Client: The target is a response regulatory domain-containing protein from Candidatus Campbellbacteria.

Target sequence: MKKTILIIEDFAELLRLWKKLLSNEAFVLTAETLQQAEELFQRHKKEIDLIAVDGEVNGPVNNTVILIKKITEEFPSAKILAISGDDNNNKILINAGCGHSVTKPDTWKKIAELLA

Starting nanobody, numbered sequentially: EVQLVESGGGLVQPGGSLRLSCAASGRTEGILIMGWFRQAPGKGRELVASILVFPDPKYYPDSVEGRFTISRDNAKRMVYLQMNSLRAEDTAVYYCAAYGLNSNGRYRLYWGQGTQVTVSS

Predicted structure:
Amino acid sequence: MKKTILIIEDFAELLRLWKKLLSNEAFVLTAETLQQAEELFQRHKKEIDLIAVDGEVNGPVNNTVILIKKITEEFPSAKILAISGDDNNNKILINAGCGHSVTKPDTWKKIAELLA
Amino acid sequence: EVQLVESGGGLVQPGGSLRLSCAASGRTEGILIMGWFRQAPGKGRELVASILVFPDPKYYPDSVEGRFTISRDNAKRMVYLQMNSLRAEDTAVYYCAAYGLNSNGRYRLYWGQGTQVTVSS
């Protein structure tokens, strides 16, 4: 049975290309804004198997920390993958509740690994 | 810190072909995505083709699917757009774009200066 993932990233072309890579393995939900991410999370939270979230979405660095904490509080068993451009930002996202981290170039492989 | 220079634009008849080239220089090792956008008079920029540098999946909007092909030559730091079966609606300034790391370790979108493609009889 295909798993469902939510990918939260503000660059639409990255989302399109990652979705193309992953669609044979998963149902891929994408959000380009924090508002879209919240809406999709609330609508689908019982169905989502993995949430991949960039540390920066149309705002300052690590502006997704509040969303990550909310997900962790509302859905403590959620599997959350932090996406960042450097190790310091990944540590901040891990402290907020992400159980895994990855850099952007390796993201699609890490998602596939976590879904296996 | 990435510089992009397009070439290969020009005047072509409907049904014809053109190949655009984009040379990348500067901080190219951090580039994650390359792409082509176009802007017709009075319109915003729109995506024409994109490619993830590894493992190089490609995306095309419906308006060009089957007619346009993006490709890369990593050794030469080049990206290309092969445009076939050109139509008057394809007339636009075409921009090369790269999404990559800047010197501060943040991802930025970089643009070339554009090359004019005109499809007219």

Consultant: All structures and outcomes here are computed, not measured, and each binding change reflects how a model rates the predicted interface.

Client: The first trial makes S50V and Y99L in the binder. What do those residues do?

Consultant: S50 in CDR2 hydrogen-bonds to the target's E13, while Y99 in CDR3 lies against its F11 and hydrogen-bonds to its K104. The variant scores far below the starting design, which remains the reference, our best so far. It has no reliable predicted placement. Neither new side chain can hydrogen-bond, which may contribute.

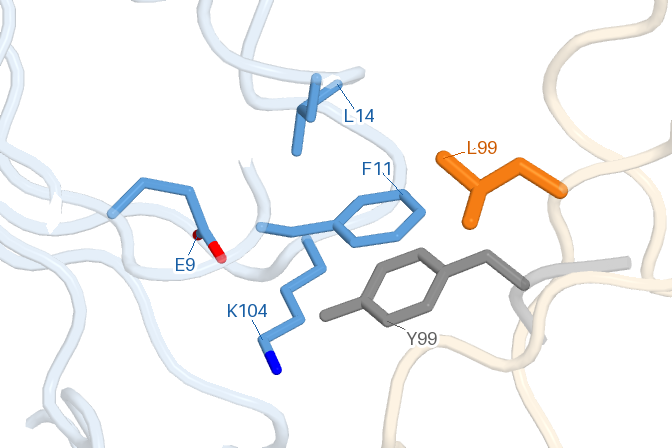
Y99L near target F11 and K104, with the old side chain gray, the new orange and target residues blue. Throughout, dashed lines are the polar contacts of just the one model drawn; the text follows the consensus of the predictions, so the two can differ.

Client: What about P57K with Y107H?

Consultant: P57 in CDR2 rests on the target's helical L17 and L21, and Y107 in CDR3 against its K104. The modelled interface deteriorates sharply, leaving the binder's position uncertain. A charge beside leucines could be costly, as could a smaller ring beside K104.

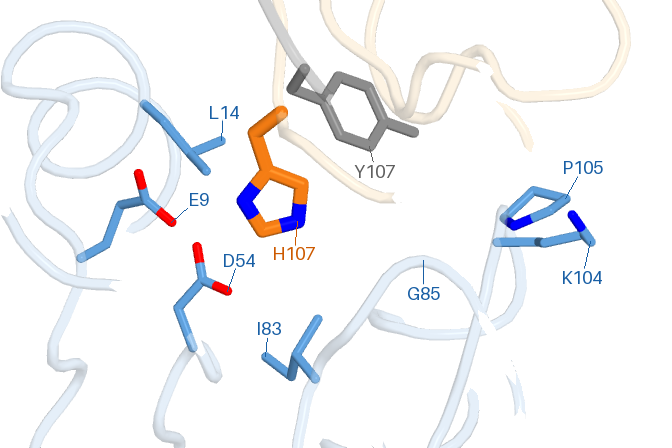
Y107H near target K104 and P105.

Client: And I33T with S50A?

Consultant: I33 in CDR1 touches target F11, L14 and L17, and S50 has its bond to E13. Predicted binding is about level, so the reference stays. T33 and A50 each touch only L17, suggesting that the serine's hydrogen bond is dispensable.

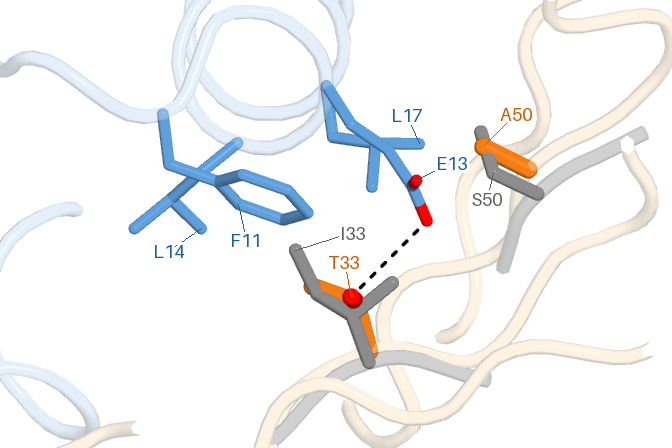
I33T and S50A among target F11, E13, L14 and L17.

Client: How do F54Y and Y59F fare?

Consultant: In CDR2, F54 meets the target's W108 and Y59 its R16. The modelled interface holds roughly steady, and neither change is kept. Y54 only grazes W108, while F59 still lies against R16, so the hydroxyl at 59 seems unnecessary.

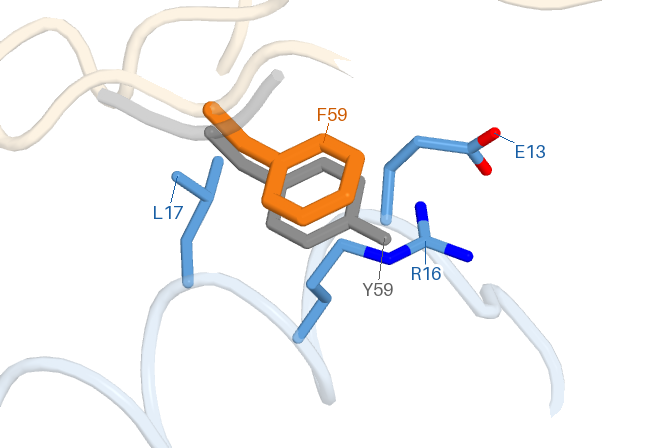
Y59F beside target E13, R16 and L17.

Client: Next are Y99F and Y107E.

Consultant: Both tyrosines contact the target's K104, and Y99 also covers F11. This is a much poorer predicted binder, with no dependable arrangement on the target. Glutamate might seem a natural partner for lysine, but the pair removes a ring and a hydrogen-bonding hydroxyl, and either loss could matter.

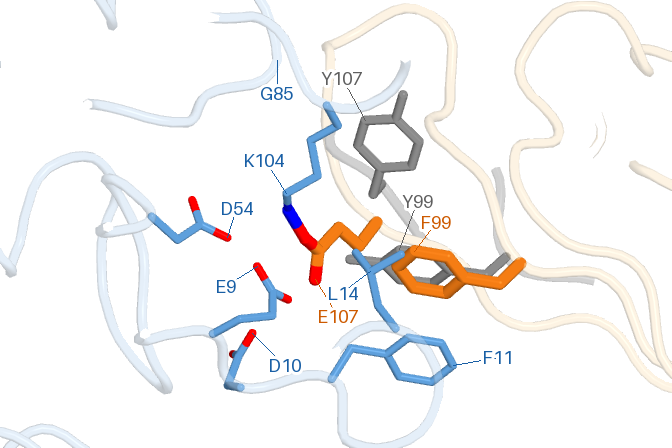
Y107E and Y99F around target F11 and K104.

Client: What happens with P57F and Y59Q?

Consultant: P57 sits on target L17 and L21, and Y59 on R16. The variant scores below the reference. Both replacements keep those contacts and reach the target's K20, and Y99 gains a hydrogen bond to its E9. However, binder L52 leaves L17, and binder K58 loses its backbone hydrogen bond to K20. The bulky phenylalanine may displace its loop.

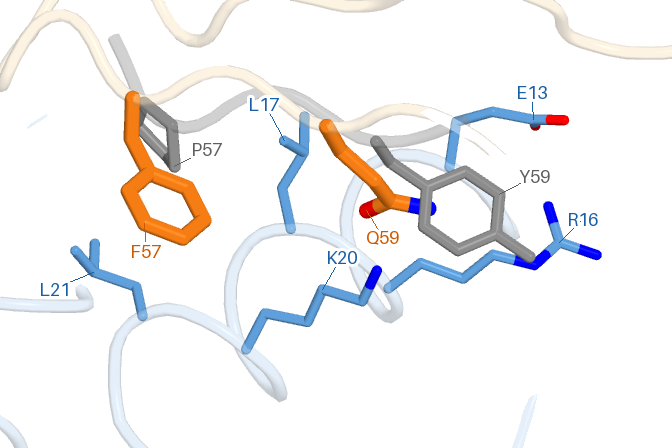
P57F and Y59Q along target R16, L17, K20 and L21.

Client: And L32D with G105N?

Consultant: L32 in CDR1 nestles against target L14, K104 and P105, whereas G105 in CDR3 has no lasting contact. The modelled interface deteriorates greatly, and no trustworthy complex emerges. Burying aspartate against leucine and proline is probably unfavorable, though replacing glycine could also strain CDR3.

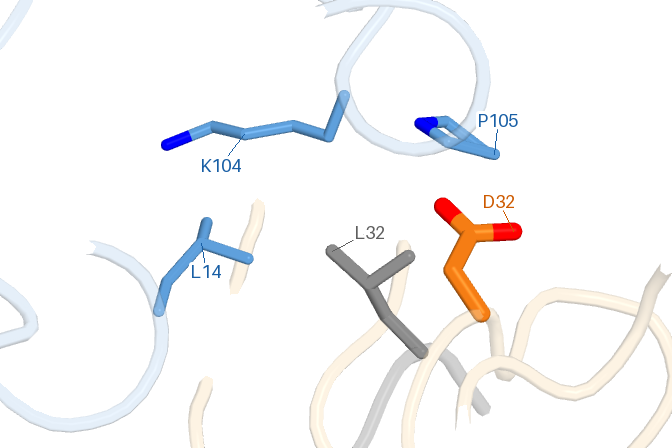
L32D beside target L14, K104 and P105.

Client: What if Y59F is paired with Y99N?

Consultant: Y59 contacts the target's R16, and Y99 its F11 and K104. The result is a poorer predicted binder. F59 keeps R16 and N99 still touches F11, but the bond to K104 is gone. Since Y59F was tolerated alongside F54Y, suspicion falls on asparagine's shorter reach.

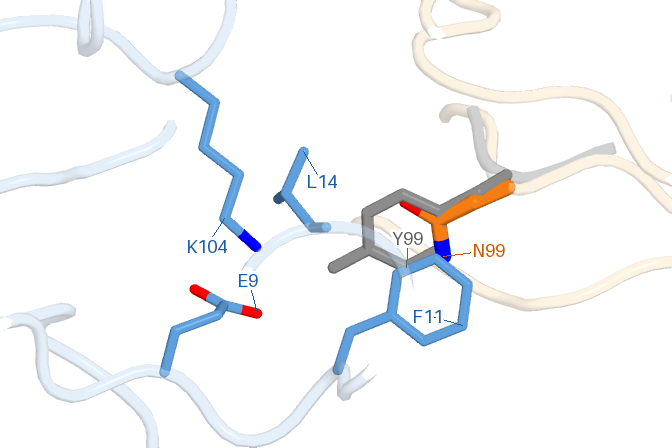
Y99N near target F11 and K104.

Client: How about L32Y and Y59S?

Consultant: L32 lies against target L14, K104 and P105, and Y59 against R16. This pair scores far below the reference. Y32 keeps the leucine's contacts and adds hydrogen bonds to the target's W18 and K104 backbone, and binder L52 reaches L21. Yet S59 merely brushes E13, R16 and L17, and binder F54 loses W108. The additions apparently cannot offset the lost aromatic packing.

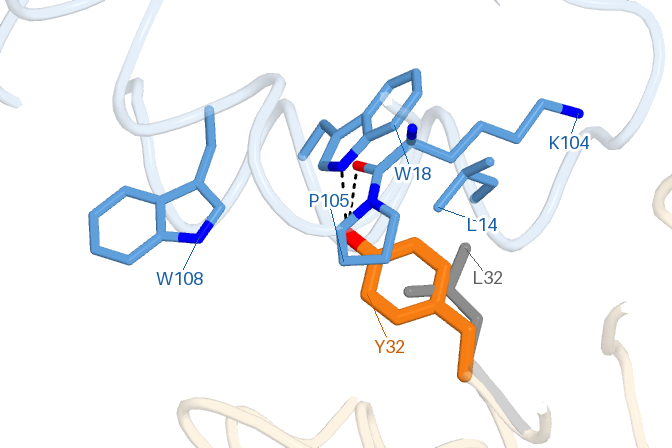
L32Y among target L14, W18, K104, P105 and W108.

Client: What do S50K and P55L do?

Consultant: S50 bonds to the target's E13, and P55 in CDR2 fits against its L21 and W108. The modelled interface deteriorates severely, with no convincing placement. Lysine may be too long here despite the nearby acid, or the loop may need proline's rigidity.

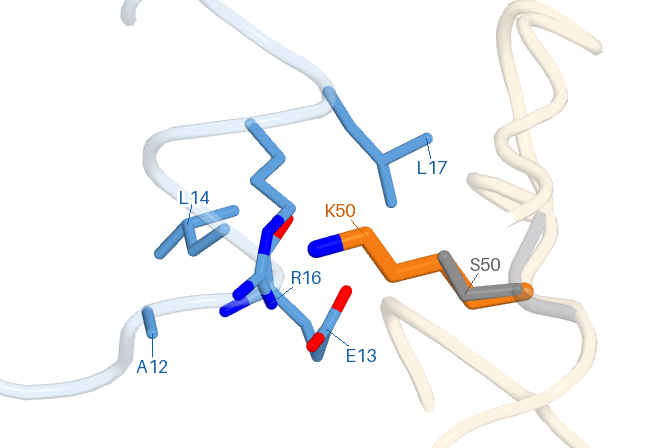
S50K overlaid on the reference pose, near target E13 and L17.

Client: And I33V with Y99D?

Consultant: I33 touches target F11, L14 and L17, while Y99 spans F11 and K104. The variant is a far poorer predicted binder, and the model cannot settle where it sits. Valine is a mild trim, so I suspect the aspartate, which puts a charge where a ring met F11.

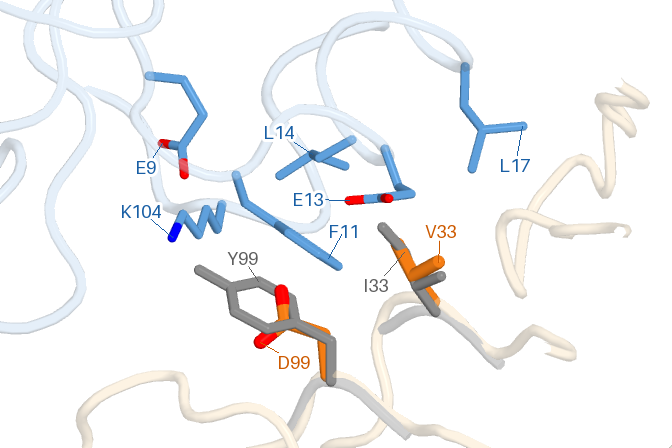
I33V and Y99D near target F11, L14, L17 and K104.

Client: What about L52P and L109I?

Consultant: L52 in CDR2 contacts the target's L17, and L109 in CDR3 its F11. The variant scores far below the reference, although both contacts survive. Binder P57 reaches K20, Y99 bonds to E9, and R108 forms a salt bridge with target E56. Meanwhile, binder L32 loses L14 and K58 loses its bond to K20. Proline may distort CDR2, shifting the fit.

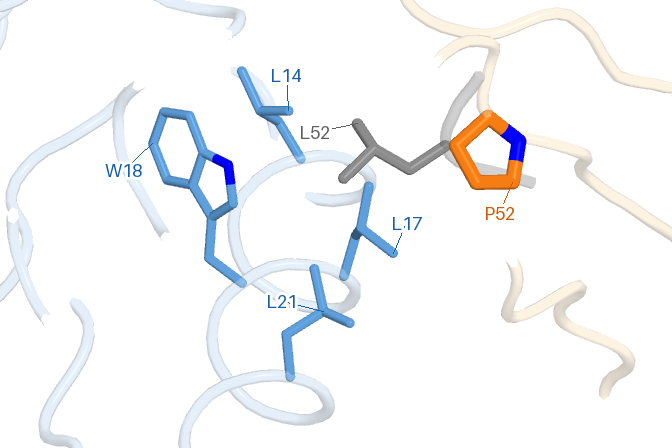
L52P near target L17 and L21.

Client: How does L32I with Y99L turn out?

Consultant: L32 meets target L14, K104 and P105, and Y99 meets F11 and K104. The modelled interface deteriorates. I32 preserves its contacts and L99 touches F11, but the K104 hydrogen bond disappears, and binder I33 and L109 both lose F11. Tyrosine may help organize the cluster around that ring.

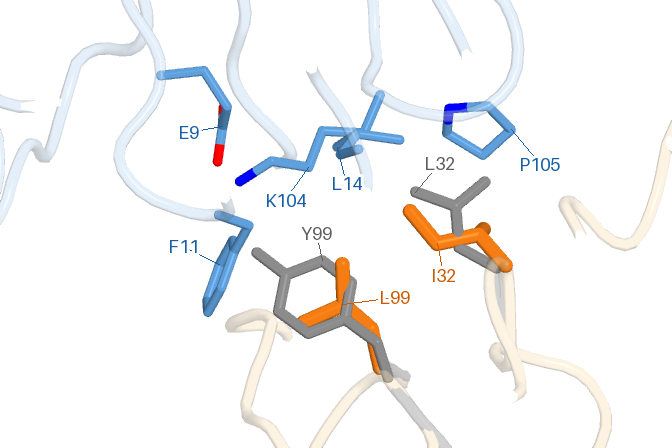
L32I and Y99L around target F11, L14, K104 and P105.

Client: And D56E with P57V?

Consultant: In CDR2, D56 makes no steady contact, and P57 rests on target L17 and L21. The modelled interface improves, making this the new reference. Binder E56 still has no steady partner, while V57 keeps both leucines and adds K20. A compact hydrophobic group plausibly suits this helix face, although the changes are not tested separately.

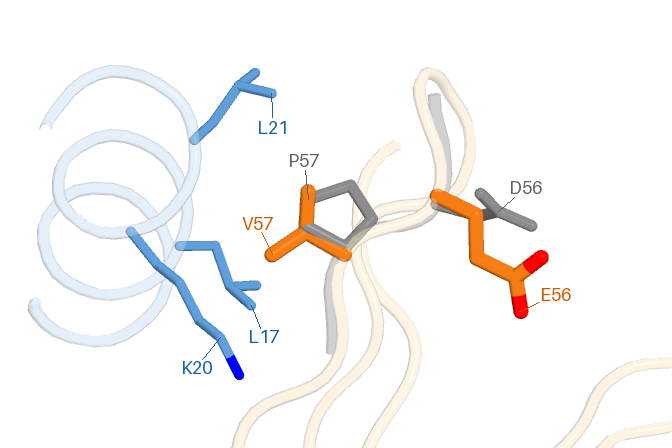
P57V and D56E near target L17, K20 and L21.

Client: On that background, what about I33V and R106K?

Consultant: I33 contacts target F11, L14 and L17, and R106 in CDR3 only skims the target's E56 and V61. The variant scores above the reference and replaces it, with both changes carried forward. V33 retains F11 and L17, and K106 forms a salt bridge with target E56. That charge pairing may explain the gain, but valine could contribute. Its tolerance here also points to Y99D in their earlier pairing.

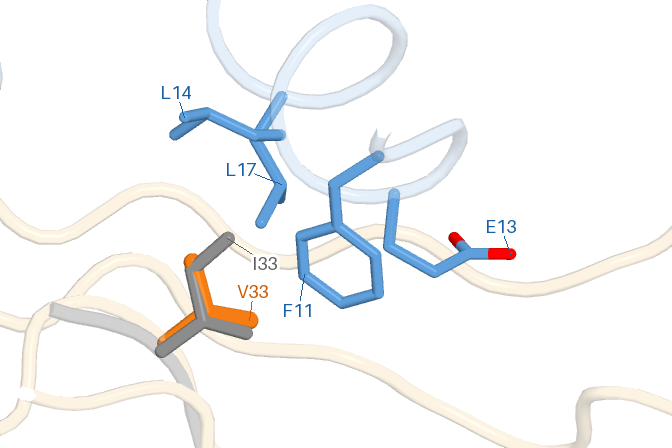
I33V beside target F11, L14 and L17.

Client: What comes of F54Y with R108K?

Consultant: F54 now only grazes the target's W108, and binder R108 in CDR3 has no stable contact. Predicted binding is essentially unchanged, so the reference stands. Y54 is similarly peripheral and K108 finds no partner, as fits conservative changes at the margins.

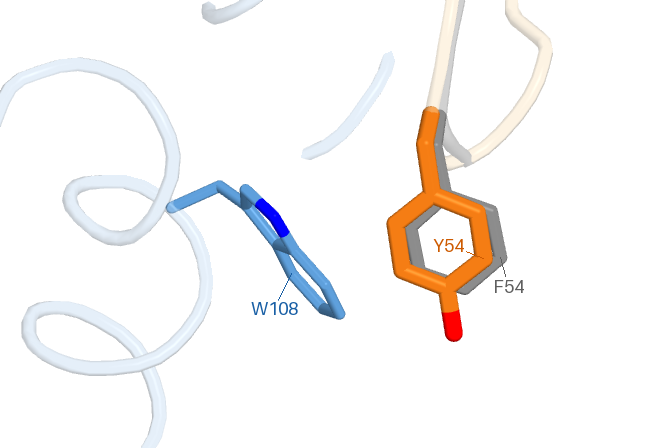
F54Y beside target W108.

Client: And L32D with Y99I?

Consultant: L32 currently touches target K104 and P105, while Y99 contacts F11 and bonds to K104. The modelled interface deteriorates steeply, with no credible docking. Charge at 32 and the missing tyrosine could each disrupt the patch around K104.

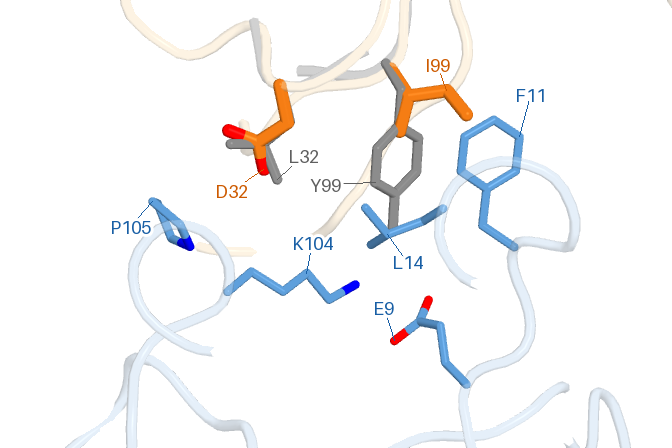
Y99I and L32D overlaid on the reference pose, near target F11, K104 and P105.

Client: Which design is best overall?

Consultant: The one carrying I33V, D56E, P57V and R106K. It is a far better predicted binder than the start, with a confidently modelled interface.

Final sequence: EVQLVESGGGLVQPGGSLRLSCAASGRTEGILVMGWFRQAPGKGRELVASILVFPEVKYYPDSVEGRFTISRDNAKRMVYLQMNSLRAEDTAVYYCAAYGLNSNGKYRLYWGQGTQVTVSS

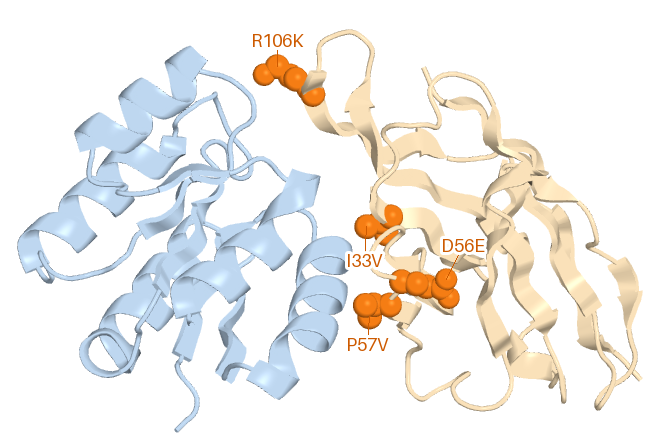
The final complex, with the target pale blue, the binder pale orange and side chains differing from the start as orange spheres.

Client: So what does this target want from a binder?

Consultant: The predictions favor nonpolar coverage of the target's F11, L17 and L21 by binder V33, L52, P55, V57 and L109, with P55 also meeting W108. Around the target's K104, they favor L32, Y107 and especially Y99, whose ring meets F11 while its hydroxyl can bond to the lysine. Every variant replacing Y99 scores lower, though each carries another change.

They also favor an aromatic residue at binder 59 against R16, the backbone bond between binder K58 and target K20, and lysine at 106 facing target E56. Binder L47 rests against E13, position 50 appears to tolerate alanine, and 54 accepts phenylalanine or tyrosine.

With the caveat that all changes come in pairs, the predictions argue against charge or extra bulk at 32 and 57, larger residues at 50, proline at 52, and losing the proline at 55 or the tyrosine at 107. New contacts do not guarantee a better modelled interface when existing ones are lost.